Student: How can a nanobody grip a site that mixes exposed backbone, greasy side chains and positive charges? The target is the protein component of bacterial ribonuclease P.

Target: MAGRKPLGISKEMRLRQRADFLAVQANGRKLHGRHILAIARKRTTPDLAGRLGLTVTKKVGNAVVRNRIRRMLREWLRTNGWVPTGWDMVLIAKDTAAVQLHPSDFTTDLTQILRHLS

Starting nanobody: QVQLVESGGGLVQAGGSLRLSCAASGATSSLREMTWFRQAPGKEREFVAAVNVILGFTTYLPSVKGRFTISRDNAKNTVYLQMSSLKPEDTAVYYCGGYALDPKNPKNLKFYWGQGTQVTVSS

Tutor: It must pair polar groups while covering nonpolar ones. All structures and outcomes here are computed, with no experiment to confirm them. Numbering runs sequentially along each chain, following no antibody scheme.

Student: Does mutating the binder's glutamate 33 to glycine and leucine 101 to serine improve affinity?

Tutor: No, predicted affinity drops sharply. Glu33 in CDR1 hydrogen-bonds to target Thr85, and Leu101 in CDR3 rests against target Arg78. The smaller replacements presumably give up those contacts, and no reliable pose emerges.

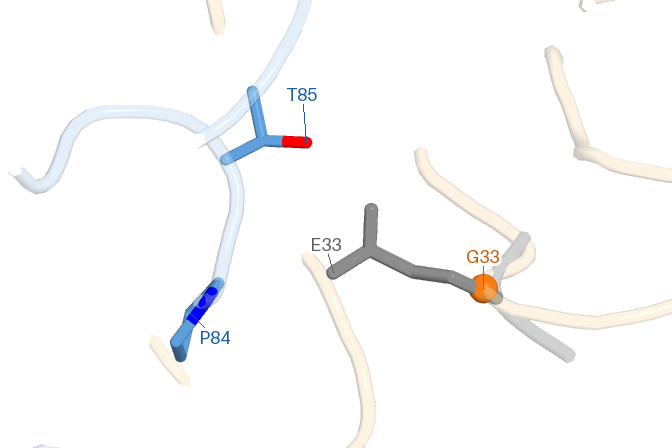
Glutamate 33 to glycine, overlaid on the earlier pose near Pro84 and Thr85, with old side chains gray, new ones orange and target residues blue. These views use one predicted model apiece and draw its polar contacts as dashes; the text follows the consensus of the predictions, so the two can differ.

Student: Is the variant with valine for isoleucine 54 and arginine for phenylalanine 111 a stronger binder?

Tutor: Yes, much stronger in the prediction, and it becomes the baseline. Val54 in CDR2 keeps the contact with target Asn80. In CDR3, Phe111 only grazes the target, whereas arginine hydrogen-bonds to its Asp47 backbone. That may explain the gain, though neither mutation appears alone.

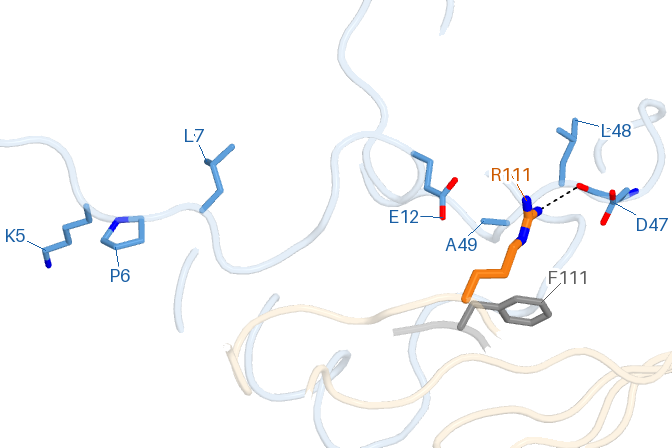
Phenylalanine 111 to arginine, near target Pro6, Leu7, Asp47 and Leu48.

Student: How would binding shift with threonine 58 to phenylalanine and proline 106 to leucine?

Tutor: It would likely weaken greatly. Phe58 finds no lasting contact, and Leu106 keeps proline's backbone bond to target Arg78. Binder Glu33 loses its bond to the target's Thr85 backbone, perhaps because the loops settle differently.

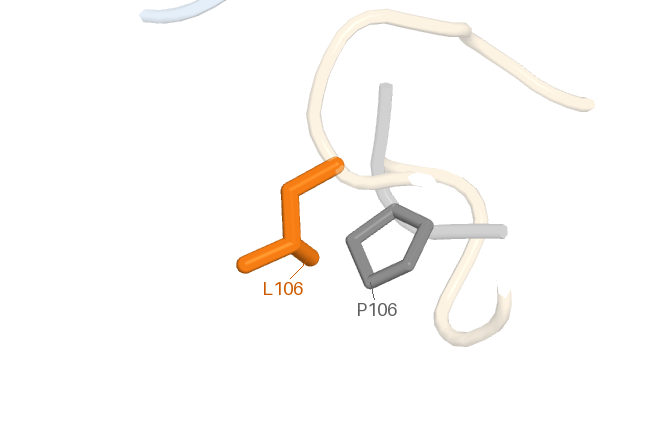
Proline 106 to leucine, with no target residue close enough to draw.

Student: Does changing asparagine 52 to leucine and valine 54 to asparagine raise affinity?

Tutor: No, computed affinity falls steeply, leaving no dependable pose. Both CDR2 residues meet target Asn80. Leucine's side chain cannot reproduce Asn52's hydrogen bond to that backbone, and position 54 trades a nonpolar contact for an amide.

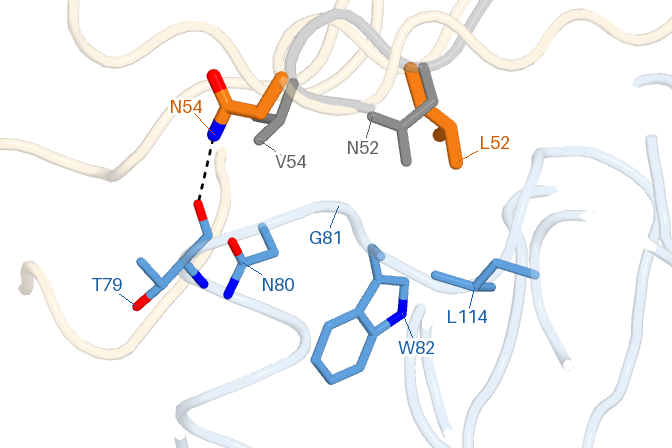
Asparagine 52 to leucine and valine 54 to asparagine, around target Asn80.

Student: Do leucine 109 to tyrosine and arginine 111 to leucine make a stronger binder?

Tutor: No, it is predicted to be weaker. Tyr109 keeps leucine's packing on target Met13, Arg78 and Trp82 and adds hydrogen bonds. But Leu111 abandons the target's Asp47 backbone for its Leu7 and Ile9, and the pose shifts. Extra contacts need not mean a better fit.

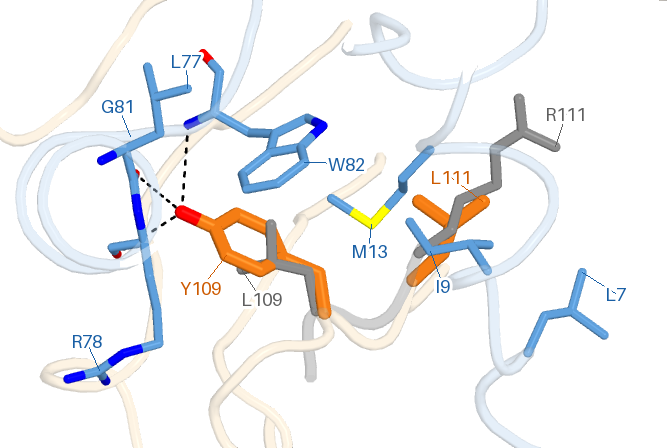
Leucine 109 to tyrosine and arginine 111 to leucine, near target Leu7, Met13, Arg78 and Trp82.

Student: What would leucine 55 to methionine and leucine 101 to tyrosine do?

Tutor: Binding would probably weaken a lot, and the pose becomes uncertain. Leu55 in CDR2 only brushes target Trp76, Asn80 and Leu114. A bulky ring at 101 might crowd target Arg78, but either mutation could be responsible.

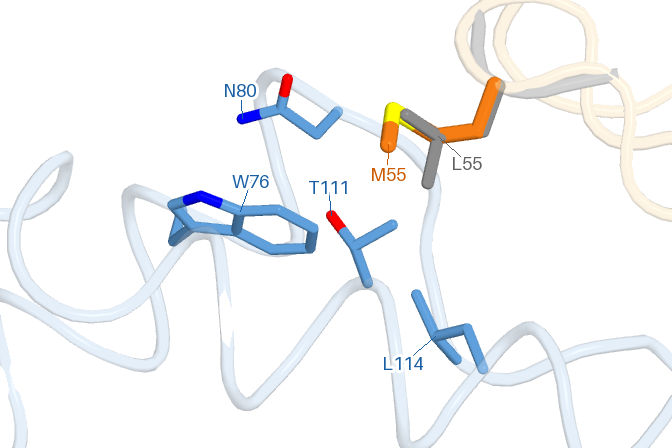
Leucine 55 to methionine, near target Trp76, Asn80, Thr111 and Leu114.

Student: Is affinity improved by glutamate 33 to aspartate with threonine 59 to isoleucine?

Tutor: No, modelled affinity drops heavily. The shorter Asp33 no longer reaches target Thr85. Ile59 in CDR2 keeps threonine's contact with target Ser118 and adds Pro84, while binder Phe57 loses target Thr111.

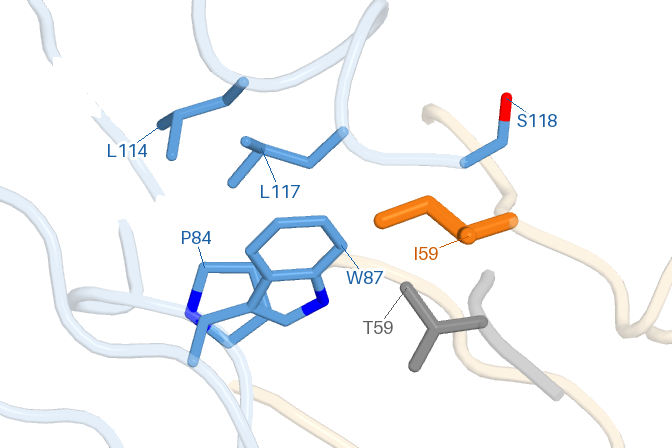
Threonine 59 to isoleucine, near target Pro84, Trp87 and Ser118.

Student: Is the tyrosine 99 to leucine, asparagine 108 to serine variant stronger?

Tutor: Yes, it is predicted to be stronger and becomes the baseline. These CDR3 mutations give up Tyr99's packing on target Met13 and Ala49 and Asn108's bond to the target's Ile9 backbone. Framework Trp113 gains target Leu48. Smaller side chains may let the loop settle, but the contacts don't clearly explain the gain.

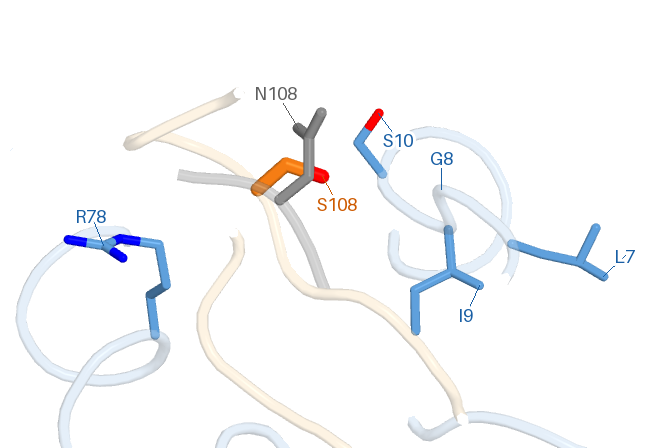
Asparagine 108 to serine, near target Gly8, Ile9, Ser10 and Arg78.

Student: How would binding respond to phenylalanine 57 to glutamine and leucine 109 to aspartate?

Tutor: It would likely weaken severely, with no trustworthy pose. Phe57 covers target Thr111, Leu114 and Arg115, while Leu109 covers target Met13, Arg78 and Trp82. Polar replacements probably suit these greasy contacts poorly.

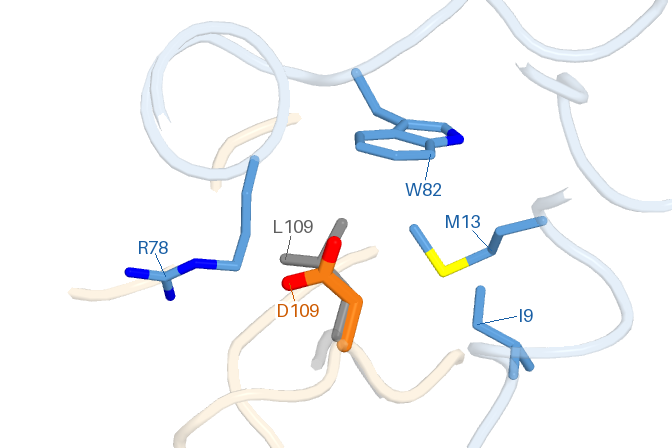
Leucine 109 to aspartate, overlaid on the earlier pose near target Ile9, Met13, Arg78 and Trp82.

Student: Does affinity rise with leucine 55 to isoleucine and leucine 101 to aspartate?

Tutor: No, predicted affinity plunges, although Ile55 packs against target Trp76 and Asp101 forms a salt bridge with target Arg78. Binder Arg32 loses its bond to target Thr79 and approaches the like-charged Arg78. Repulsion and lost leucine packing may outweigh the bridge.

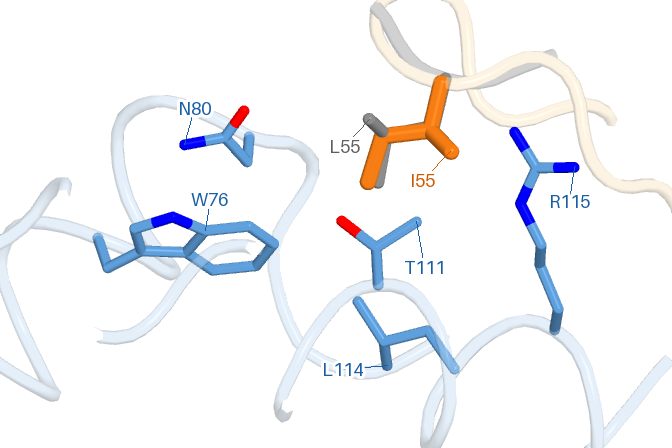
Leucine 55 to isoleucine, near target Trp76, Asn80 and Leu114.

Student: Would arginine 32 to asparagine with leucine 55 to arginine bind more strongly?

Tutor: No, far more weakly, by prediction. In CDR1, Asn32 swaps arginine's bond to the target's Thr79 backbone for bonds to its Arg78 and Trp82. Arg55 bonds to target Asn80, but the pose moves and binder Asn52 loses its bond there. The new bonds seem to displace a better arrangement.

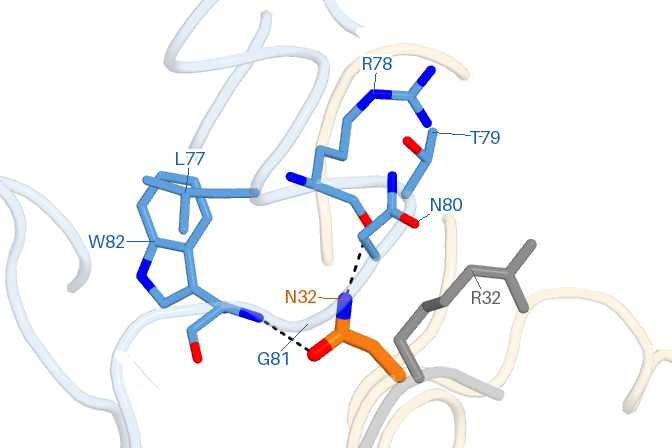
Arginine 32 to asparagine, near target Arg78, Thr79, Gly81 and Trp82.

Student: Where would leucine 55 to aspartate and threonine 59 to isoleucine take binding?

Tutor: Probably far down, with no credible pose. Both original residues make only glancing contact. A charge beside target Trp76 and Leu114 may be costly, though Ile59 also appears in an earlier losing pair.

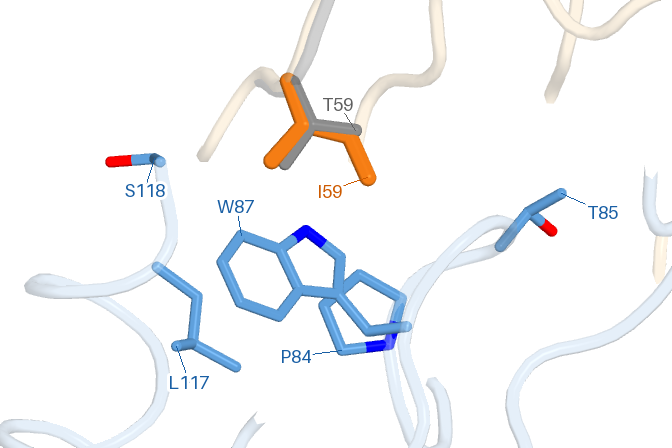
Threonine 59 to isoleucine, overlaid on the earlier pose near target Pro84, Thr85 and Trp87.

Student: Do glutamate 33 to serine and proline 106 to asparagine improve affinity?

Tutor: No, computed affinity is steady, and the baseline stays. Ser33 loses the bonds to target Thr85, while Asn106 keeps the backbone bond to target Arg78. New contacts, including binder Phe37 with target Pro46, may compensate. So losing Glu33's bonds need not explain the earlier drops.

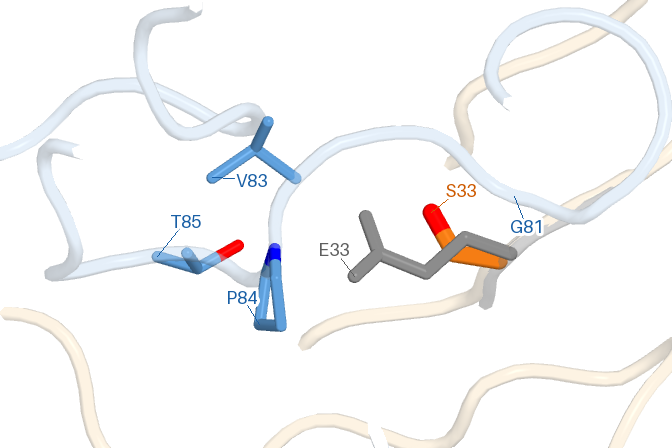
Glutamate 33 to serine, near target Gly81, Pro84 and Thr85.

Student: Does serine 108 to arginine with tyrosine 112 to isoleucine give a stronger binder?

Tutor: No, it is predicted to bind about as well, so neither is kept. Arg108 gains packing on target Gly8, while Ile112 loses tyrosine's contact with target Pro6. The effects may cancel, or both be small.

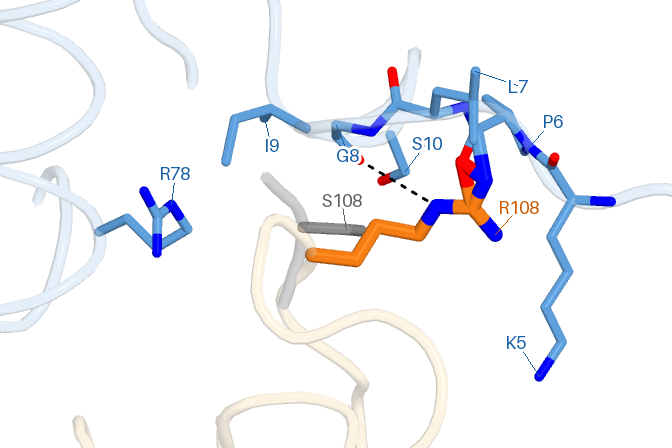
Serine 108 to arginine, near target Gly8, Ile9 and Ser10.

Student: How would binding change with asparagine 52 to aspartate and threonine 59 to isoleucine?

Tutor: It would likely weaken sharply, with no convincing pose. Aspartate lacks the amide donor that Asn52 can offer the target's Asn80 backbone. Ile59 is present again, however, so the cause stays unresolved.

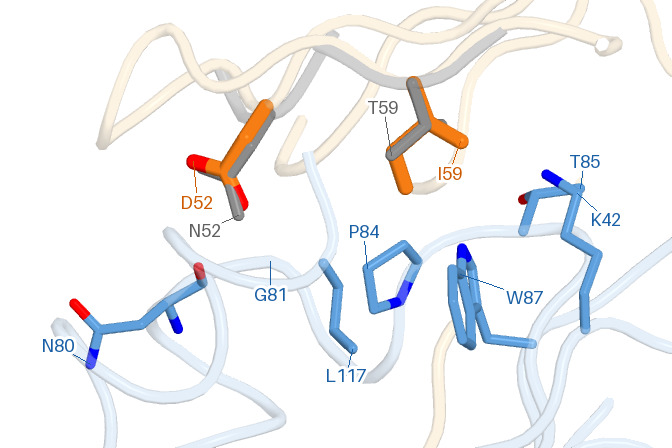
Asparagine 52 to aspartate and threonine 59 to isoleucine, overlaid on the earlier pose near target Asn80 and Pro84.

Student: Is affinity higher with arginine 111 to tryptophan and tyrosine 112 to asparagine?

Tutor: No, predicted affinity is much lower. Arg111, now bonded to the target's Leu48 backbone and Thr85, gives way to mere packing on its Leu48 and Ala49. Asn112 loses target Pro6, but the previous step at 112 tolerates that loss, which points toward the missing arginine.

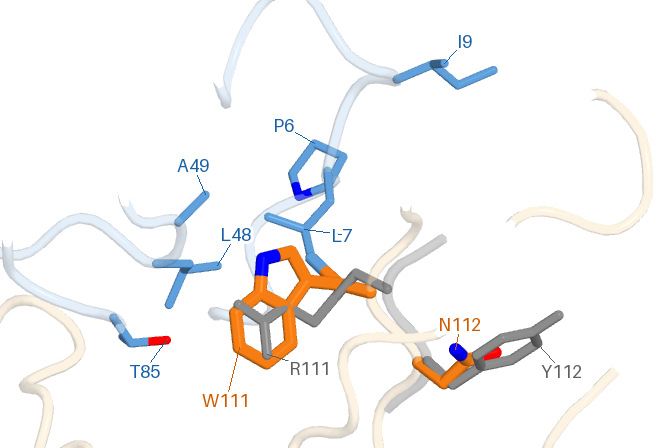
Arginine 111 to tryptophan and tyrosine 112 to asparagine, near target Pro6, Leu48, Ala49 and Thr85.

Student: Which design is best overall?

Tutor: The baseline carrying Val54, Leu99, Ser108 and Arg111, with a confidently modelled interface and far better predicted binding than the start.

Its sequence: QVQLVESGGGLVQAGGSLRLSCAASGATSSLREMTWFRQAPGKEREFVAAVNVVLGFTTYLPSVKGRFTISRDNAKNTVYLQMSSLKPEDTAVYYCGGLALDPKNPKSLKRYWGQGTQVTVSS

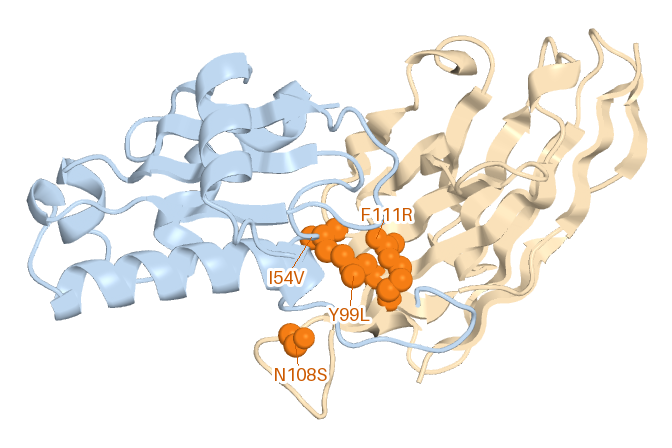
The final complex, with the target pale blue, the binder pale orange and mutated side chains as orange spheres.

Student: What does this target want from a binder?

Tutor: The predictions favor hydrogen-bond donors facing its exposed backbone: binder Arg32 at target Thr79, Asn52 at Asn80, and Arg111 at the loop around Leu48. They also favor nonpolar packing: binder Phe57 on the helix bearing Leu114, Leu101 on Arg78, and Leu109 on Met13 and Trp82. Positions 33, 106, 108 and 112 tolerate some substitutions.

Avoid polar residues at those packing positions and greasy ones at 111. Be wary of replacing Leu55 or introducing Ile59, since every such variant fares badly. Because mutations come in pairs, each single-position preference remains an inference.